The target is a DUF6794 domain-containing protein from Candidatus Accumulibacter.

Target sequence: MKQKQWPATIDEAVGVVIATLSEEDKATISAMAESELIGLHMGLGAWIRNNLGLWSGNRSLLESTGAPNADDASMVIVEAVWERLREMVPKVH

Starting minibinder sequence: SRLNLAPEEQVKVDKILAIIKAIVDDIANRYGITSEESKEKLRRLGANFLLNDVAAHGGKVKMTRKAIDAFFRFLRKAVMKERARLKKLGLIQ

Predicted structure:
């Protein structure tokens, strides 16, 4: 396991997640409608829960999301990633 | 049938229903609920949550961030209630 501190805030977590996403995954996520984001719970959401310490003591991040548990908290972060990726991609019209 | 949905919306509903059932199974497993009968009950409750949201939005799949948050709060309560029932009956630890 890599030796590094977990992100403590939503913004830091978003940065970590985006750094791990392939360009293909970024494109896929940014094109998703809001109603589709629940579909990321079992993939990206699970990665966030397992890798950013939401089960294992990253209290700062959990508190930063305002969520009562890892499932809710990871979805807050997924939604923030989605919003950030939409800001980064030039609009195609 | 019950909801008079446009074909496009029915496709979205079916896709999200499958996602919800997968999420229900995952969370139920994490809380020690392995009975197929209990899982079917929880799957039905999760599906009803989506269908009620669609009905409340005029047959449109909205599943906003607020609805996703509400879904996980609802599901956690339902899972904890079923876990408590099974423990009282001596069917799980």
């Amino acid at each position: 396991m890599k030796q590094k501190q977990w992100p403590a805030t939503i913004d830091e977590a978003v940065g970590v997640v985006i750094a791990t996403l392939s360009e293909e995954d970024k494109a896929t996520i940014s094109a998703m409608a809001e109603s589709e984001l629940i579909g990321l719970h079992m993939g990206l959401g699970a990665w966030i829960r397992n890798n950013l310490g939401l089960w294992s003591g990253n209290r700062s991040l959990l508190e930063s999301t305002g969520a009562p548990n890892a499932d809710d908290a990871s979805m807050v972060i997924v939604e923030a990633v989605w919003e950030r990726l939409r800001e980064m991609v030039p609009k195609v019209h | 049938s019950r909801l008079n949905l446009a074909p496009e919306e029915q496709v979205k509903v079916d896709k999200i229903l499958a996602i919800i059932k997968a999420i229900v199974d995952d969370i139920a497993n994490r809380y020690g609920i392995t009975s197929e009968e209990s899982k079917e009950k929880l799957r039905r409750l999760g599906a009803n949550f989506l269908l009620n949201d669609v009905a409340a939005h005029g047959g449109k799949v909205k599943m906003t961030r607020k609805a996703i948050d509400a879904f996980f709060r609802f599901l956690r309560k339902a899972v904890m209630k079923e876990r408590a029932r099974l423990k009282k009956l001596g069917l799980i630890q």

All structures and binding changes described here are computational predictions, and none was observed in an experiment.

## Step 1: M63F

M63F made the design a better predicted binder. Met63, in a binder loop, had rested against the target's Ser35. Phenylalanine kept that contact and also reached Ile38 on the same target helix, plausibly giving that hydrophobic side chain better cover. Nearby, binder Arg65 picked up target Leu37 and Trp82, and binder Phe72 joined in against Ile38. This variant became the incumbent.

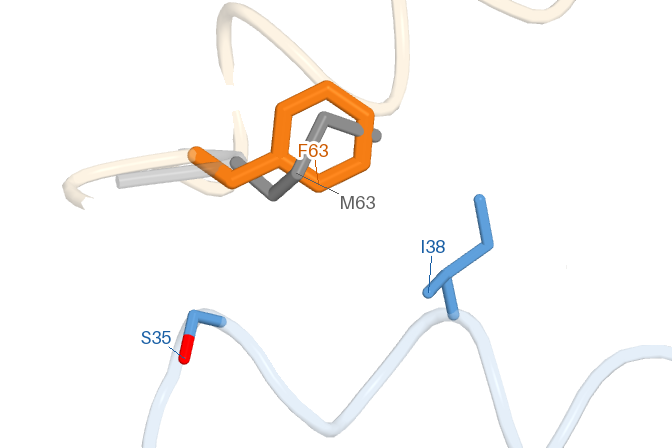
M63F beside target Ser35 and Ile38, with the old side chain in gray, the new one in orange and target residues in blue. Each close-up shows one of several predicted models, with close polar atoms joined by dashes; the text follows the consensus of the predictions, so the two can differ.

## Step 2: F63Y

With F63Y, computed binding went down. Tyrosine still lay against target Ser35 but lost Ile38. The added hydroxyl may have shifted the ring away from that nonpolar surface, and the incumbent kept Phe63.

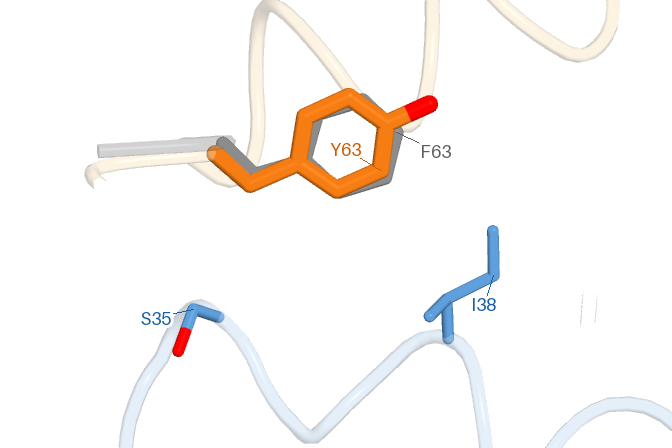
F63Y with target Ser35 and Ile38.

## Step 3: K81E

The charge reversal K81E, in binder helix 3, raised computed binding and was carried forward. Neither lysine nor glutamate made a lasting contact with the target, so the contacts do not explain the gain. An effect on the charge balance of this very basic helix is possible, but that is conjecture.

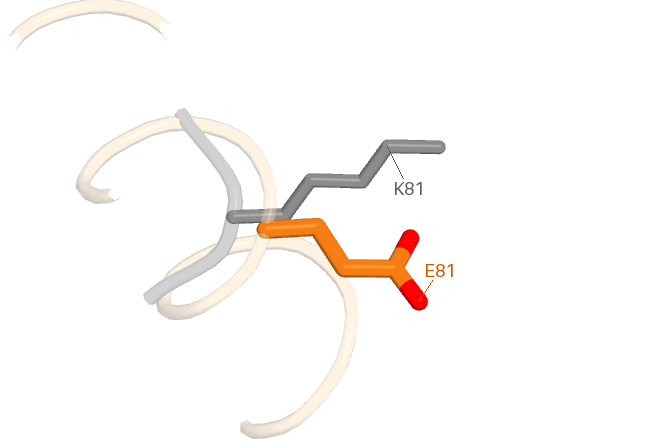
K81E, with no target residue near enough to be drawn.

## Step 4: F63W

F63W gave a much poorer predicted binder. Tryptophan retained the contacts with target Ser35 and Ile38, and even added a hydrogen bond between its backbone and that of Ser35. However, binder Arg65 lost its packing and salt bridge with target Glu34 and its contact with Leu37, while gaining a salt bridge to Glu79. The larger ring seems to have fitted at its neighbor's expense. Phe63 stayed.

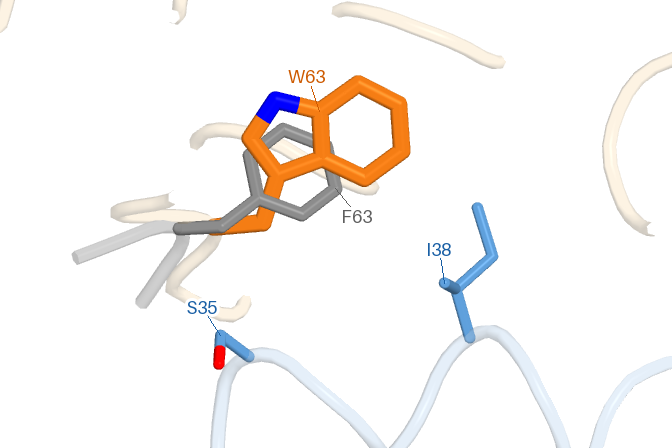
F63W with target Ser35 and Ile38.

## Step 5: I19L

Computed binding fell sharply with I19L. Ile19, in binder helix 1, had sat against target Ile38 and Gly39, whereas leucine reached only Gly39. The isomers are equal in size and similarly hydrophobic, which points to shape: moving the branch one carbon outward apparently cost the fit against Ile38. The mutation was dropped.

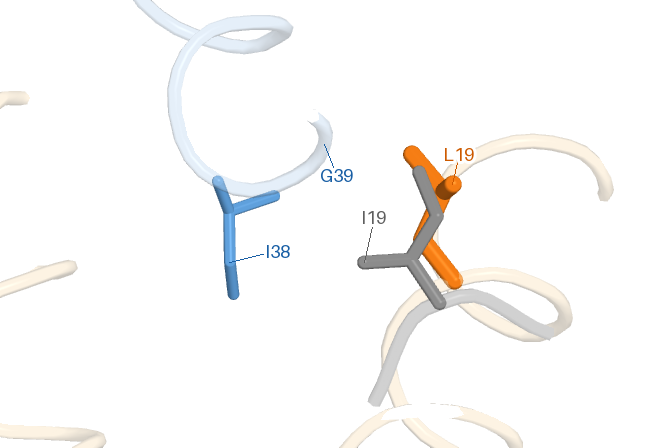
I19L next to target Ile38 and Gly39.

## Step 6: D26Y

D26Y produced a far poorer predicted binder and was set aside. Asp26, in binder helix 1, had lain against target Met42. The variant could not be placed reliably on the target, so there were no new contacts to interpret. A bulky ring may have been hard to accommodate there.

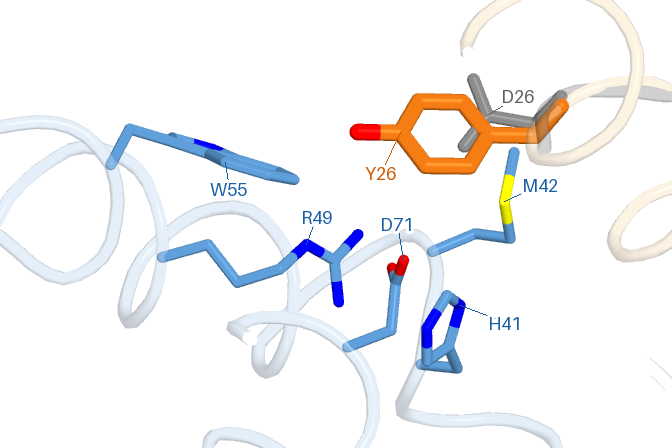
D26Y laid onto the incumbent's pose, with target His41, Met42, Arg49, Trp55 and Asp71.

## Step 7: T64N

T64N lowered computed binding. Both residues touched target Glu34 from the binder loop, leaving no obvious explanation at the interface. Threonine may better support the turn into helix 3, as it often does just ahead of a helix. Thr64 was retained.

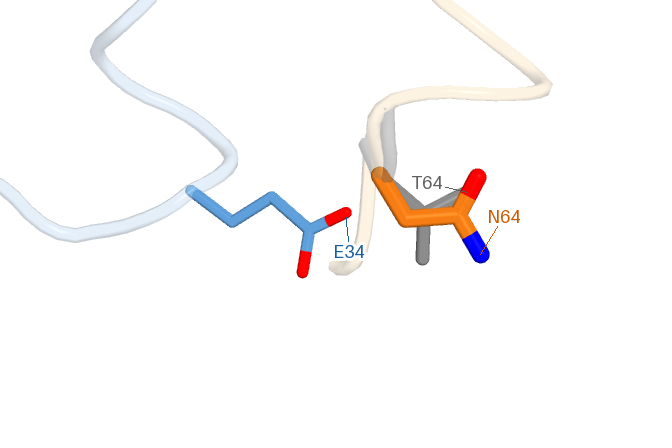
T64N beside target Glu34.

## Step 8: D69R

Computed binding went up with D69R. Asp69, in binder helix 3, had held a negative charge close to target Glu79, and arginine formed a salt bridge with that same residue. Either relief of the repulsion or the new attraction could have helped, and this step alone could not separate them. Arg69 entered the incumbent.

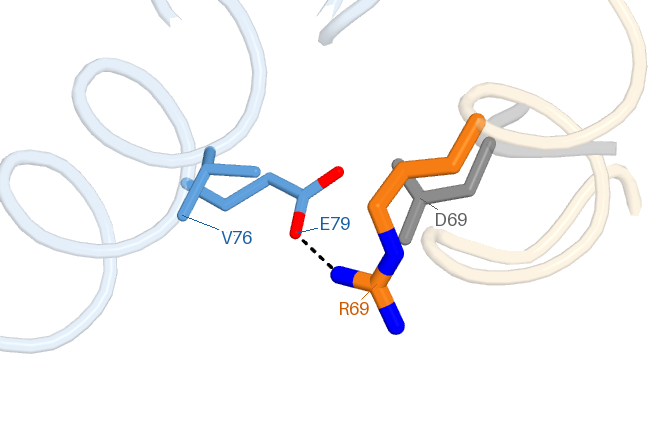
D69R with target Val76 and Glu79.

## Step 9: I27K/R76H

The double mutant I27K/R76H was a better predicted binder. In binder helix 1, Ile27 had only grazed target His41 and Asp71, while lysine formed a salt bridge with Asp71. In helix 3, His76 kept the contact that Arg76 had made with target Asn69 and added a hydrogen bond to it. Each mutation gave a polar target group a suitable partner, so the gain cannot be assigned to either alone. Both were carried forward.

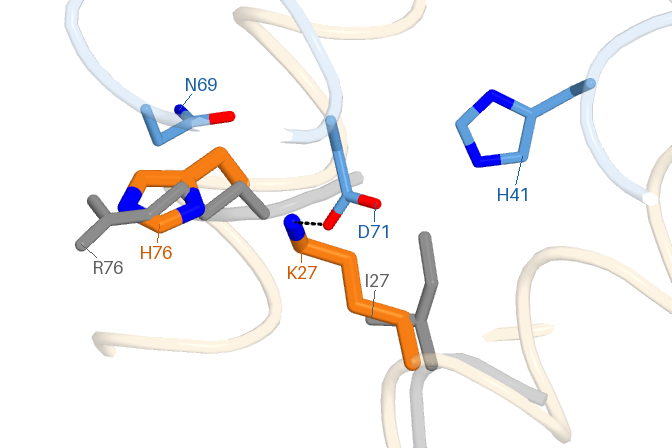
I27K/R76H with target His41, Asn69 and Asp71.

## Step 10: R30A/F72Y

R30A/F72Y sent computed binding down steeply. Arg30, in binder helix 1, had leaned on target Trp55 and paired with Asp71, despite the like charge of target Arg49 nearby. Alanine gave all of this up. In helix 3, Tyr72 kept the phenylalanine's contacts with target Ile38, His41 and Met75, reached Asp71 and Asp72, and hydrogen-bonded to His41. Binder Asp26 also gained a hydrogen bond to His41, while binder Ile23 lost target Met42.

The loss of the arginine, a hydroxyl crowded near acidic groups, or both could have been responsible. The incumbent was unchanged.

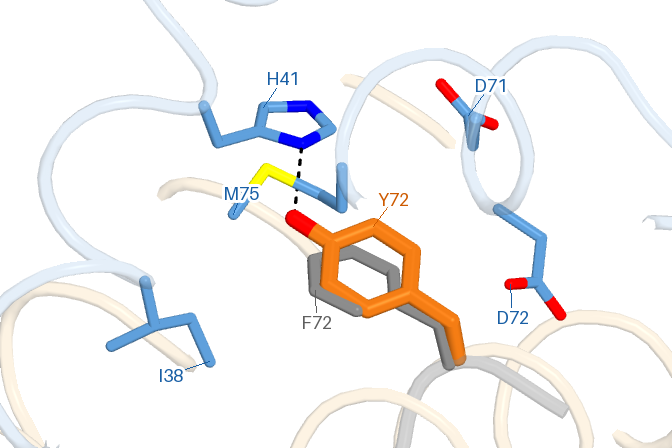
F72Y among target Ile38, His41, Asp71, Asp72 and Met75.

## Step 11: R69K

R69K left computed binding about level. In the incumbent, Arg69 lay along target Val76 and Glu79 and formed a salt bridge with the latter, whereas lysine held no persistent contact. Since losing the bridge cost so little, the gain in step 8 probably came mostly from removing the aspartate. Arg69 remained.

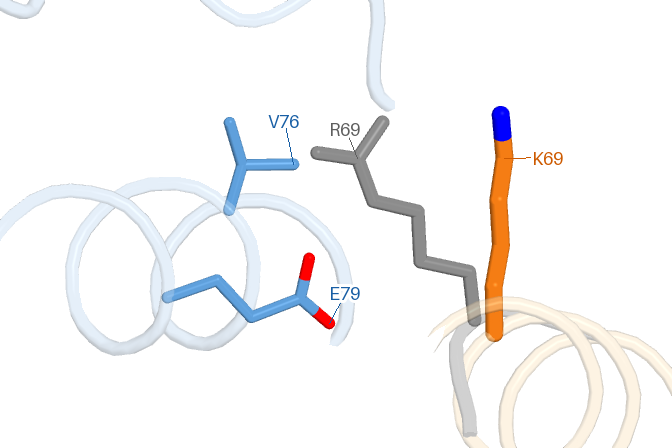
R69K with target Val76 and Glu79.

## Step 12: D26P

The D26P variant was a much poorer predicted binder. Proline lost the aspartate's contact with target Met42, and binder Ile23 also came away from that methionine as binder Ala22 met it. Binder Arg73 gained a salt bridge to target Asp72, and binder Arg30 no longer sat close to target Arg49, but these changes did not compensate. Proline lacks the amide hydrogen that a helix needs, so it likely distorted helix 1. Asp26 was kept.

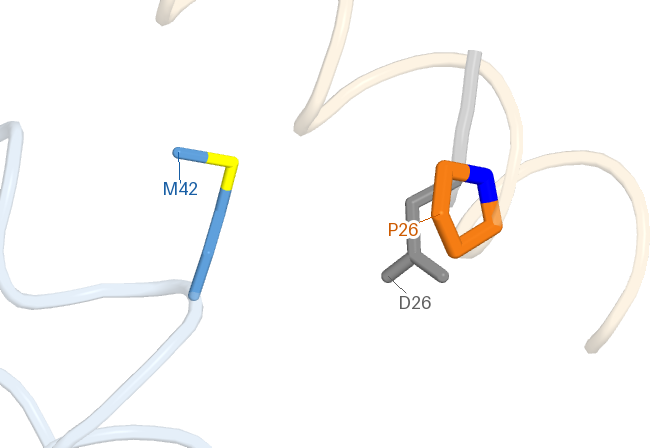
D26P beside target Met42.

## Step 13: R69T

With R69T, the design was neither a better nor a poorer predicted binder. Threonine gave up the arginine's salt bridge and merely brushed target Asp72 and Glu79, while binder Arg73 gained a contact with target Pro68 and a salt bridge to Asp72. That may have offset a small loss, but the result also fitted the idea that this position mainly needed to avoid a negative charge. The incumbent stood.

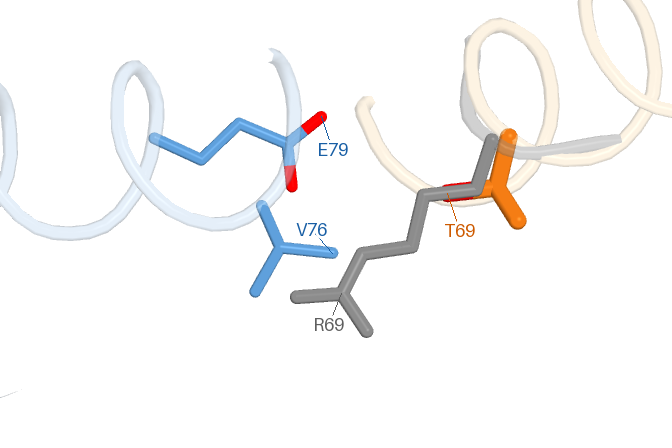
R69T with target Val76 and Glu79.

## Step 14: K27R/R69K

Computed binding went down with K27R/R69K. Binder Arg27 preserved the salt bridge to target Asp71, packed against that residue and added a hydrogen bond to His41. Binder Lys69 only skimmed target Glu79, and binder His76 lost its packing against target Asn69. R69K alone had been neutral, which casts suspicion on K27R or on the combination. Perhaps the larger guanidinium group disturbed the neighboring fit. Neither mutation was adopted.

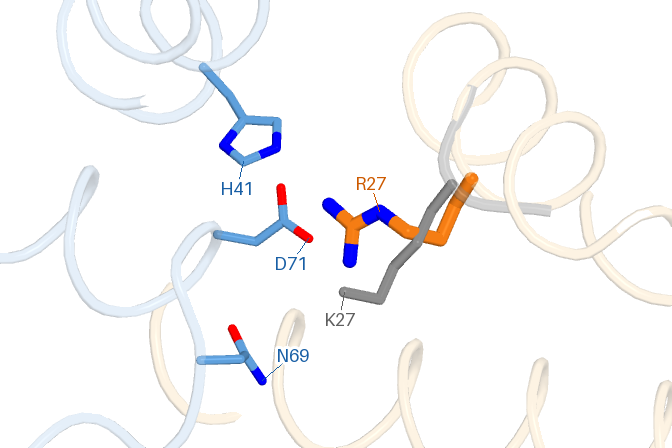
K27R with target His41, Asn69 and Asp71.

## Step 15: A22D/N48D

A22D/N48D made no appreciable difference to computed binding. Residue 22, in binder helix 1, scarcely reached target Met42 as either alanine or aspartate, and residue 48, in helix 2, had no stable target contact in either form. Both sites appeared peripheral enough to tolerate an acid, and the pair was not carried forward.

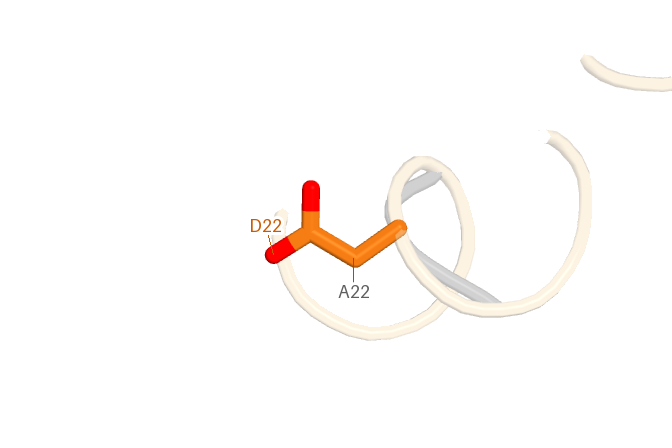
A22D, with no target residue close enough to be shown.

## Step 16: I19T

After I19T, computed binding was essentially unchanged. Binder Thr19 lost target Gly39 but held on to Ile38, the reverse of what leucine had done. Threonine shares isoleucine's branch at the beta carbon, suggesting that this shape, and the Ile38 contact it allowed, mattered more than hydrophobicity alone. The incumbent kept Ile19.

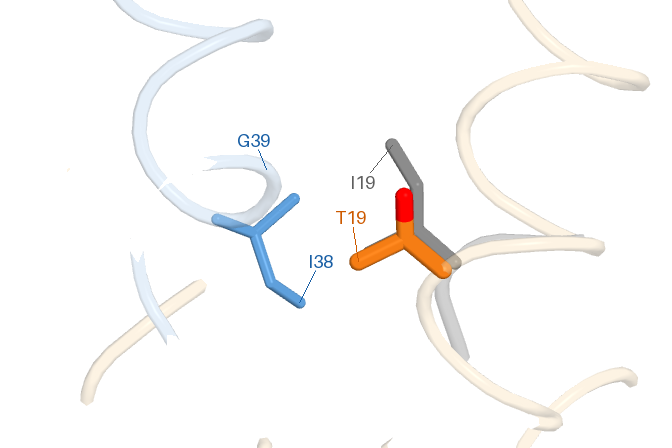
I19T next to target Ile38 and Gly39.

## The final design

The best design was the incumbent from step 9, carrying I27K/M63F/D69R/R76H/K81E. It was a far better predicted binder than the start, and its interface was modelled with confidence.

Final sequence: SRLNLAPEEQVKVDKILAIIKAIVDDKANRYGITSEESKEKLRRLGANFLLNDVAAHGGKVKFTRKAIRAFFRFLHKAVMEERARLKKLGLIQ

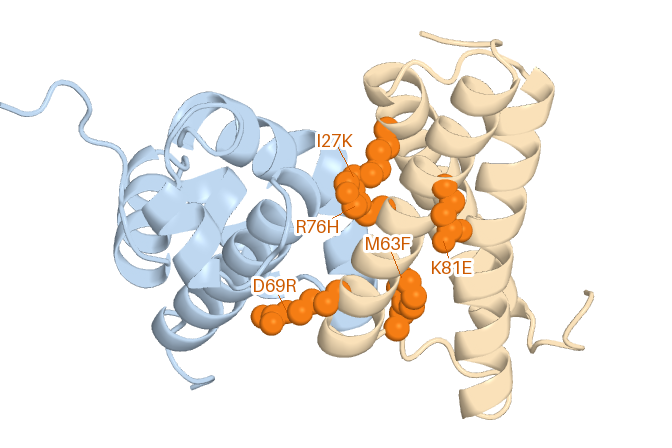
The whole final complex, with the target in pale blue, the binder in pale orange and the side chains that differ from the start as orange spheres.

## What this target wants

The predictions favored closely fitted nonpolar side chains around target Ile38, supplied by binder Ile19, Ile23, Phe63, Ile68, Phe71 and Phe72. Phenylalanine did better at position 63 than methionine, tyrosine or tryptophan. Position 19 accepted beta-branched isoleucine or threonine, whereas leucine was costly. Beside target Met42, binder Asp26 fared far better than a bulky tyrosine or a helix-breaking proline.

Around that patch, the favored design met the target's acids with basic side chains: binder Lys27 and Arg30 at target Asp71, and binder Arg65 at target Glu34 and Glu83. Binder His76 offered a hydrogen bond to target Asn69. None of these was varied alone, so their separate contributions remained uncertain. Opposite target Glu79, binder position 69 accepted arginine, lysine or threonine, and aspartate was the residue to avoid. Glutamate was preferred to lysine at binder position 81, for reasons the contacts did not reveal.

Extra contacts were no guarantee of better predicted binding. Several variants that added a hydrogen bond while losing established packing elsewhere fared worse, so the predictions favored mutations that left their neighbors' fit intact.